Substitutions in a nanobody directed against bacterial ribosomal protein uS17

A binder to this site on bacterial small ribosomal subunit protein uS17 had to cover a chemically mixed surface, built mostly of strands and loops, where valine, threonine and glycine lay among several arginines. The problem was to bury the nonpolar patches without leaving the neighboring charged and polar groups cut off from both water and a partner. All structures and binding outcomes described here were computed, not measured.

Target sequence: MAEAIKRRKAKKTGVVTSDKMNKSVVVRVVRTVKHKVYKRYVRRSTTFMAHDETNQCRIGDTVEIIESRPLSARKRWRVYRVVRKAGGAAAQSSGGLSSTGTRSNLP

Starting nanobody (VHH) sequence: EVQLVESGGGLVQPGRSLTLSCAASGSISDDYVMGWYRQAPGKQRELVAAIVDGNLDYADSVKGRFTISRDNAKNSIYLQMNSLRPEDTALYYCARREISVNGKEYWGQGTQVTVSS

Backbone model:
Amino acid sequence: MAEAIKRRKAKKTGVVTSDKMNKSVVVRVVRTVKHKVYKRYVRRSTTFMAHDETNQCRIGDTVEIIESRPLSARKRWRVYRVVRKAGGAAAQSSGGLSSTGTRSNLP
Amino acid sequence: EVQLVESGGGLVQPGRSLTLSCAASGSISDDYVMGWYRQAPGKQRELVAAIVDGNLDYADSVKGRFTISRDNAKNSIYLQMNSLRPEDTALYYCARREISVNGKEYWGQGTQVTVSS
């Protein structure tokens, strides 16, 4: 494609763990890796600071962040989209039409 | 499998306070987002307060009035609700979510808070 010489910007998906800074969020990206010495799987996480222009992200939201030109020494990411709002997995939530026809009143 | 049990709800007059509690059967460490949500009749469930890694978040409608806290030794979170208003009337749910993209959410059955004179 005509943009093959431009590297596609990396995207990462994680959970917002801080939104106290103006137009900035901290996103924790968790992965499972095999520990070379103990030969078991362990969880590793990395935190990223991302620009959130609208200040709409809340703690617990699942967001996608995308590479951005450096906005500061540590802010090289921006919020690309909100994948899931905290508590928003209740897409089968009360009062709303469930697309699958399952019960929407889960505890 | 984690069970969450809310308590502390009730009928109170406007301007009064209540403290909600949520006891979990499993860990509520910093690897989990813990939160309080509420749902009034005919409305969507909304976030009230959340806590992770010592960071707190509140809905705008409750800022300055509600405080979330966590006691890891008791596997419990709390919601201190001050200056209650009739519009705070709702079923309040405790939730725990793993910090991962496909992390499971566990919900309690809810405790009713009714603010009426």

Residues were numbered sequentially along each chain, not by an antibody scheme, and belong to the nanobody unless marked as the target's. Each mutant was made from and compared with the parent, the best design up to that point. Substitutions were carried forward only where stated.

The CDR3 mutant I99E+E105A ranked far worse than the starting design. I99 had rested against target V15 and R28, and E105 had hydrogen-bonded to the backbone of target G87, whereas the mutant could not be placed reliably. A carboxylate may have been costly to bury beside a valine, but the effects of the two substitutions could not be separated.

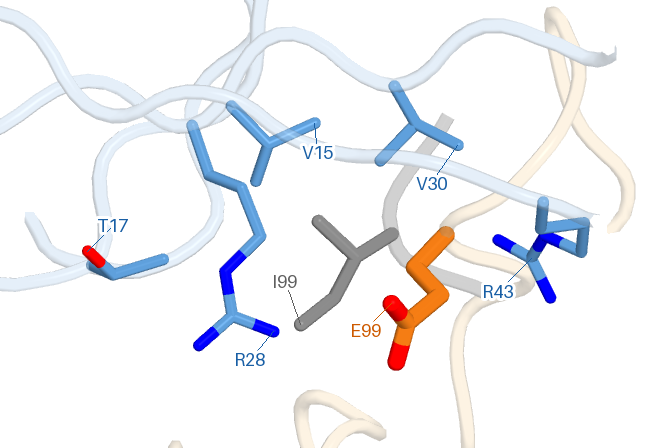
I99E, laid onto the parent's pose, with the old side chain in gray, the new one in orange and target residues including V15, R28 and V30 in blue. Each close-up shows one of several predicted models, with close polar atoms joined by dashes; the text follows the consensus of the predictions, so the two can differ.

D57G, in CDR2, was predicted to improve binding and was carried forward. D57 had formed a salt bridge with target R58 and a hydrogen bond to the backbone of target I59, but had also lain close to the negative charge of target D19. Glycine only grazed target I59, and the nanobody shifted, bringing D53 against target T17 while giving up some contacts elsewhere. Relief of charge repulsion, or added backbone freedom, may have outweighed these losses.

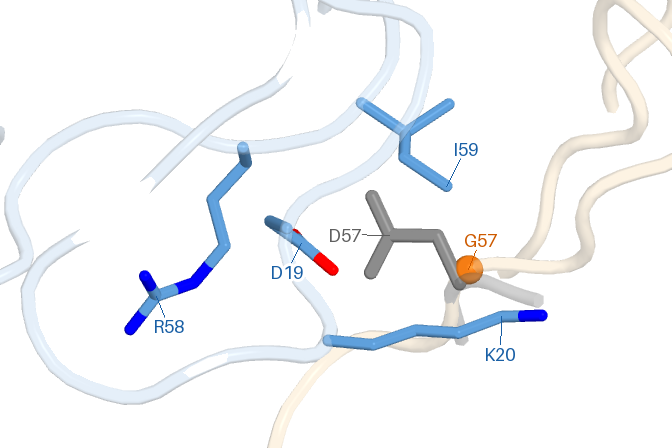
D57G with target D19, K20, R58 and I59.

The CDR3 substitution R97Y ranked lower than the new parent. Despite the like charge of target R84 nearby, R97 had donated a hydrogen bond to the backbone of target G60. Tyrosine gave no dependable binding geometry, suggesting that the arginine's reach to that backbone was worth more than the repulsion cost.

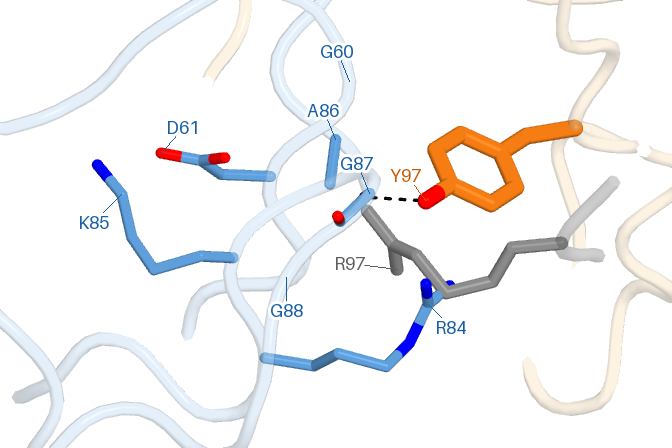
R97Y with target G60, D61, R84 and neighboring residues.

A large predicted loss followed from N55L in CDR2. N55 had lain against target T17 and K20, hydrogen-bonding to the backbone of the first and also to the second. Leucine is similar in size but its side chain cannot form hydrogen bonds, which may explain why the mutant had no well-defined pose.

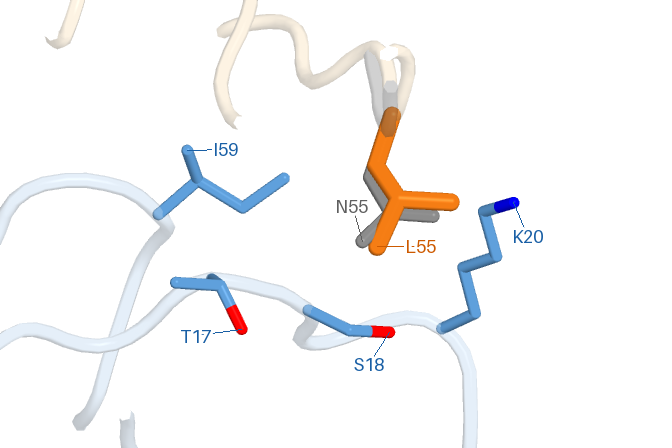
N55L, laid onto the parent's pose, with target T17, S18, K20 and I59.

D30W, in CDR1, left the ranking essentially unchanged. A backbone hydrogen bond from D30 to target R28 gave way to a glancing contact. As the pose adjusted, V33, Y37 and A50 gained packing, while D53 and N55 lost contacts around target T17 and K20. The large indole apparently found little surface to cover.

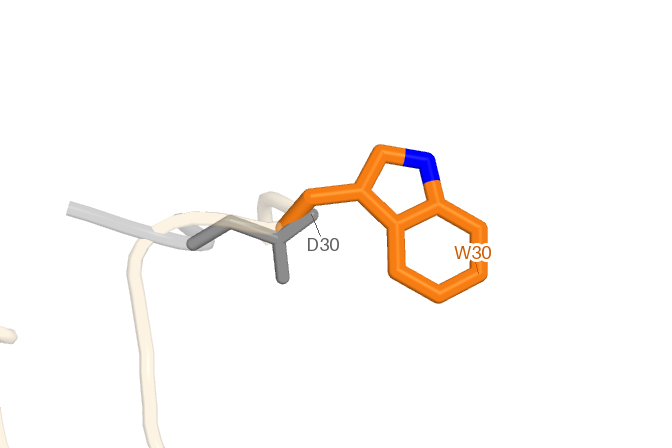
D30W, with no target residue close enough to be drawn.

With I99L, the mutant ranked about level with the parent. Leucine covered target V15 and R28 as isoleucine had, and a shift in pose traded some contacts elsewhere for others. This CDR3 position seemed to tolerate different branching when size and aliphatic character were preserved.

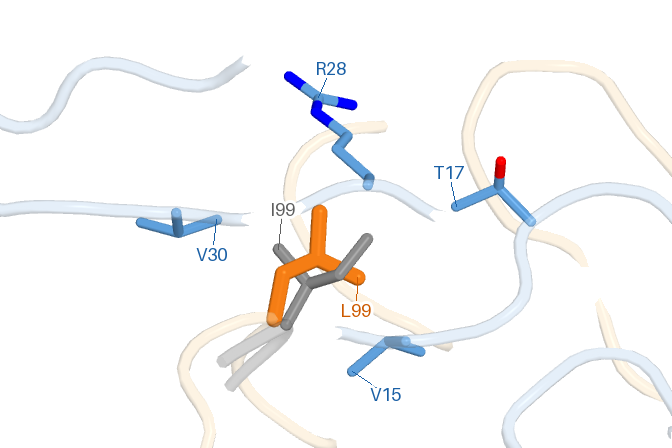
I99L with target V15, T17, R28 and V30.

The CDR3 pair E98H+S100V was predicted to have little effect on binding. E98 had lacked a stable partner, and S100 had only brushed target V15 and V30. In the mutant, H98 hydrogen-bonded to target R43 and V100 lay against target V30 and R43, while N55 lost its hydrogen bond to target K20. The added contacts thus brought no net advantage.

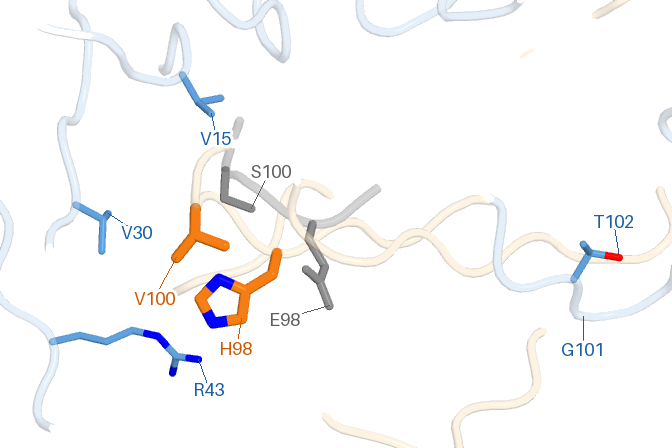
E98H+S100V with target residues including V15, V30 and R43.

I99W was expected to reduce affinity sharply. The isoleucine had fitted against target V15 and R28, but no convincing complex emerged with tryptophan. Given that leucine was tolerated, the likely cause was an indole too bulky for the space, and hydrophobicity alone did not appear sufficient.

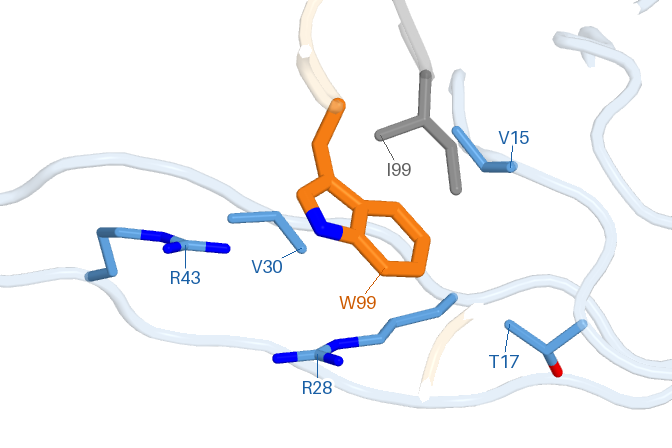
I99W with target V15, T17, R28, V30 and R43.

In CDR1, D31M ranked about the same as the parent. The salt bridge from D31 to target R28 was replaced by methionine packing against target V30 and R43. The nanobody also moved, gaining a hydrogen bond from Y37 to the backbone of target A86 and losing hydrogen bonds made by D30 and N55. These exchanges appeared roughly to cancel.

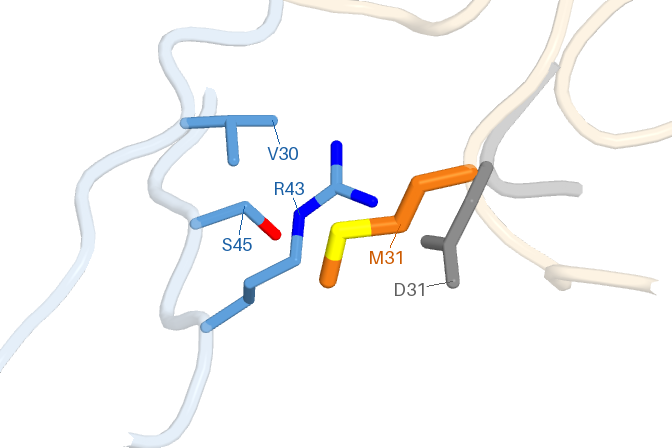
D31M, with the parent laid onto the mutant's pose, beside target V30, R43 and S45.

V101D was predicted to impair binding severely. This CDR3 valine had sat against target T13, and the aspartate mutant could not be positioned with confidence. Stripping water from a carboxylate is costly without a countercharge, and this small patch probably offered none.

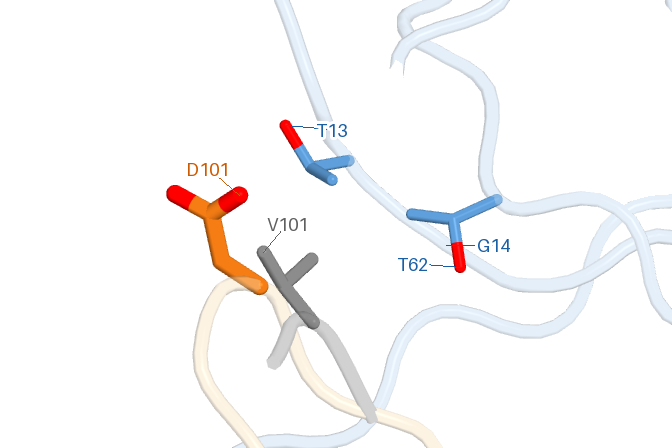
V101D with target T13, G14 and T62.

E98D gave a predicted gain and joined D57G in the parent. Where glutamate had made no persistent contact, aspartate formed a salt bridge with target R43. Since the charge was unchanged, the benefit probably came from geometry, with the shorter, less flexible side chain holding its carboxylate nearer the arginine.

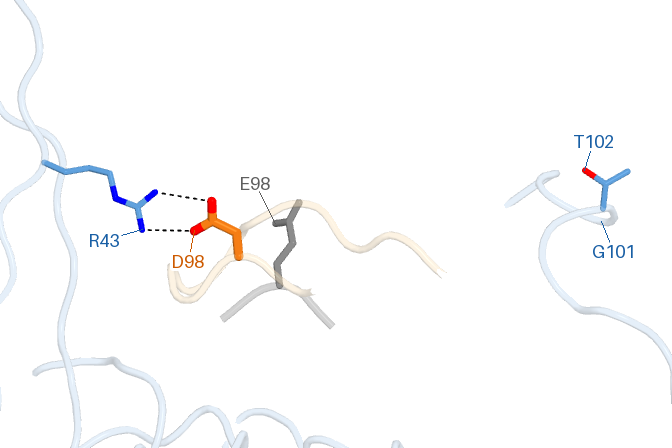
E98D with target R43, G101 and T102.

The CDR2 mutant D53W ranked worse. D53 had touched target T17 and paired with the charge of target R28. Tryptophan spread over target T17, R28 and V30, but the pose changed, and I99, S100 and V101 lost packing against target R28, V30 and T62, respectively. The new surface seemed not to repay the lost salt bridge and the disturbance to CDR3.

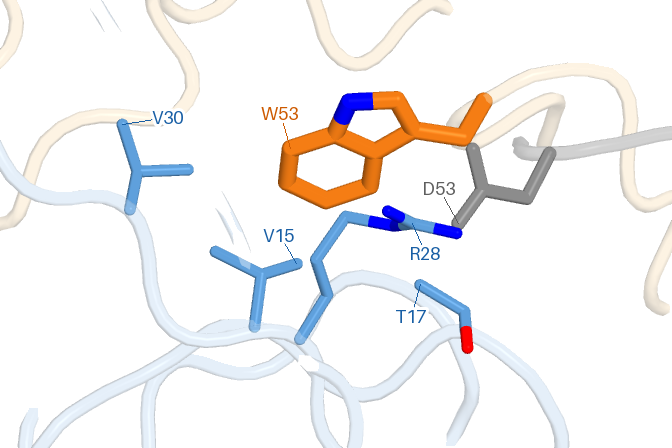
D53W with target V15, T17, R28 and V30.

N55L, tested in the parent that now carried E98D, again ranked far lower. Here the asparagine's contact had been its hydrogen bond to the backbone of target T17, and leucine once more left the pose unresolved. The repeat suggested that the earlier penalty had not depended on the bond to target K20.

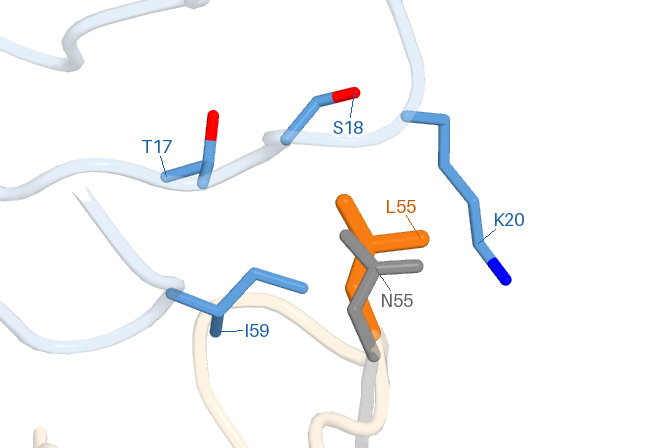
N55L with target T17, S18, K20 and I59.

For S100R, in CDR3, the outcome was a predicted loss. Arginine kept the serine's contact with target V30 and extended to target R43. This brought two positive charges together beside the partner of D98, and their repulsion probably outweighed the extra packing.

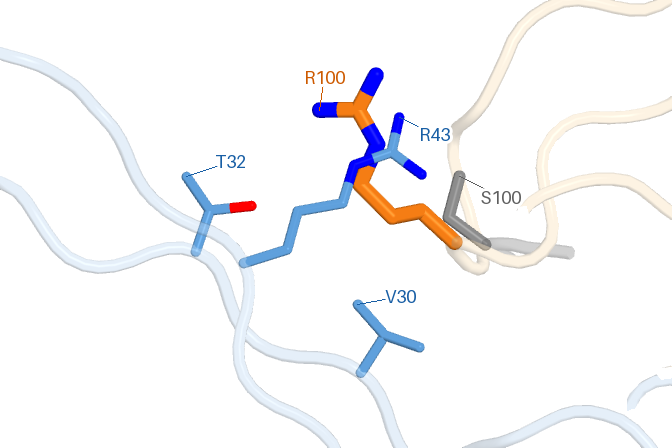
S100R with target V30, T32 and R43.

S100D, at the same position, was expected to enhance affinity and was retained. The pose shifted, but aspartate simply lay against target V30 as serine had, so the contacts did not explain the gain. A longer-range attraction to target R43 would be consistent with both this result and the loss with arginine, although no new salt bridge appeared.

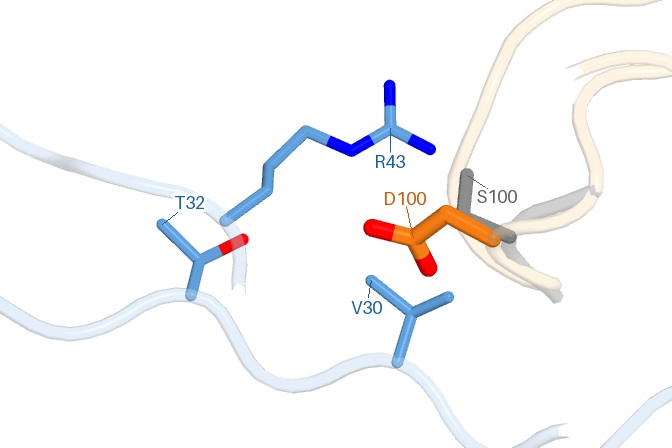
S100D with target V30, T32 and R43.

V52H+E105G, spanning CDR2 and CDR3, ranked higher and became the parent. H52 kept the valine's contact with target T17, while G105 gave up a salt bridge with target R84 and only skimmed target L106 and P107. In the altered pose, D31 switched its salt bridge from target R28 to target R43, V33 met target I59 and Y37 reached target P107, while D30 and D53 lost contacts. The gain may have come from this reseating, and neither substitution could be credited alone.

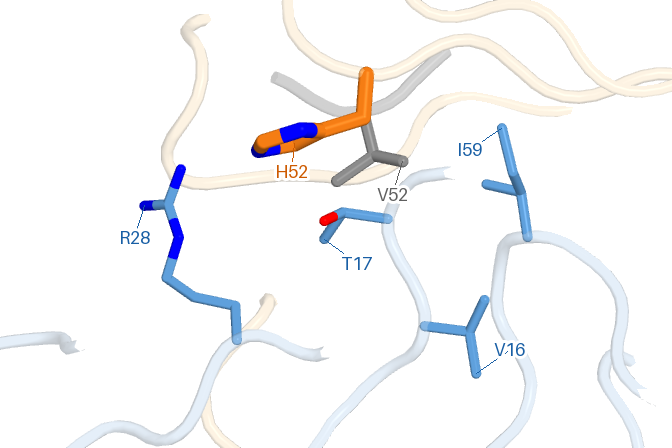
V52H with target V16, T17, R28 and I59.

V101M was predicted to impair binding. Valine had nestled against target T13, G14 and T62, whereas methionine touched the threonines but missed the glycine. Together with the aspartate result, this suggested that the patch suited a compact nonpolar side chain able to approach the backbone closely.

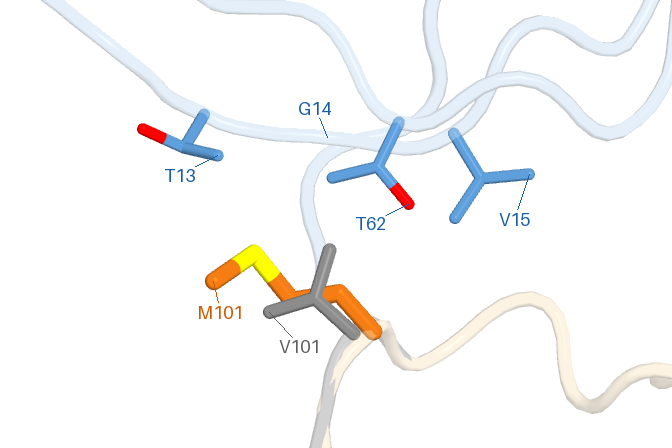
V101M with target T13, G14, V15 and T62.

The N55Y mutant ranked lower. In this parent N55 rested against target S18, and tyrosine did the same. Elsewhere, D31 lost its salt bridge with target R43, although a like-charge approach between K63 and target R58 also disappeared. The local contacts gave no clear explanation, but both replacements tried at position 55 were less polar than asparagine.

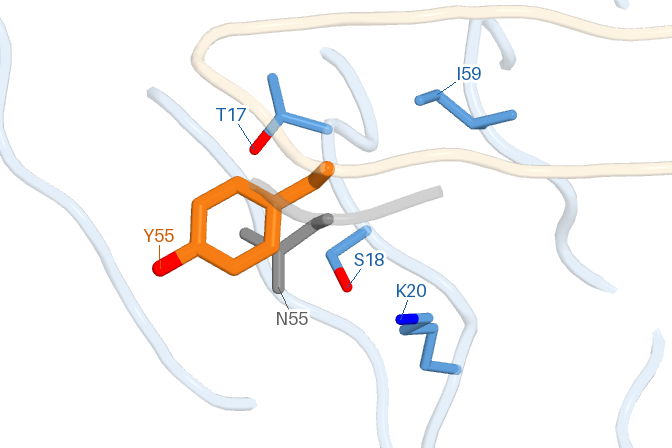
N55Y with target T17, S18, K20 and I59.

The best design overall carried V52H+D57G+E98D+S100D+E105G. It ranked far better than the starting nanobody, and its interface was predicted with confidence.

Final sequence: EVQLVESGGGLVQPGRSLTLSCAASGSISDDYVMGWYRQAPGKQRELVAAIHDGNLGYADSVKGRFTISRDNAKNSIYLQMNSLRPEDTALYYCARRDIDVNGKGYWGQGTQVTVSS

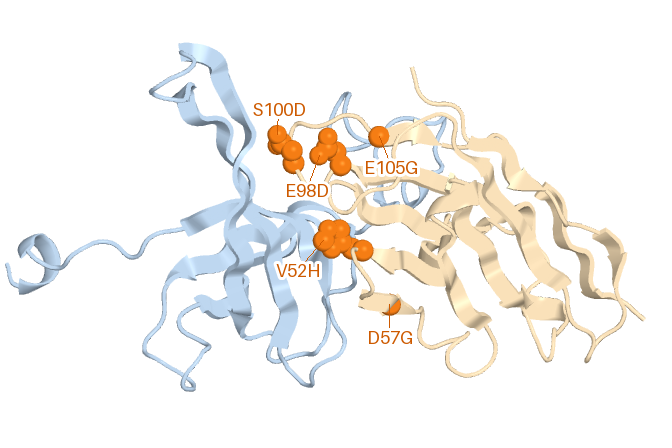
The whole final complex, with the target in pale blue, the nanobody in pale orange and the side chains that differ from the start as orange spheres.

Taken together, the predictions favored a CDR3 that combined modest aliphatic side chains with well-placed charges. Position 99, over target R28 and V30 in the final complex, suited isoleucine or leucine, and position 101 suited valine against target T13, G14 and T62. Aspartate was preferred at 98, where it paired with target R43, and at nearby 100. R97 supplied hydrogen bonds to target T62 and the backbone of target G60.

Outside CDR3, the predictions favored asparagine at 55 beside target T17 and S18, aspartate over tryptophan at 53, and glycine over aspartate at 57, with H52 and G105 supported only as a pair. In the final model, D31 and D60 formed salt bridges with target R43 and R58, respectively, V33 and A50 covered target I59, and the framework aromatics Y37 and W107 lay against target G87 and P107. Of these supporting positions only 31 was varied, and it tolerated methionine. The predictions disfavored like charges near target D19 or R43, acidic groups at the nonpolar contacts, larger side chains at 53, 99 or 101, and replacement of N55 or R97 by the less polar residues tried.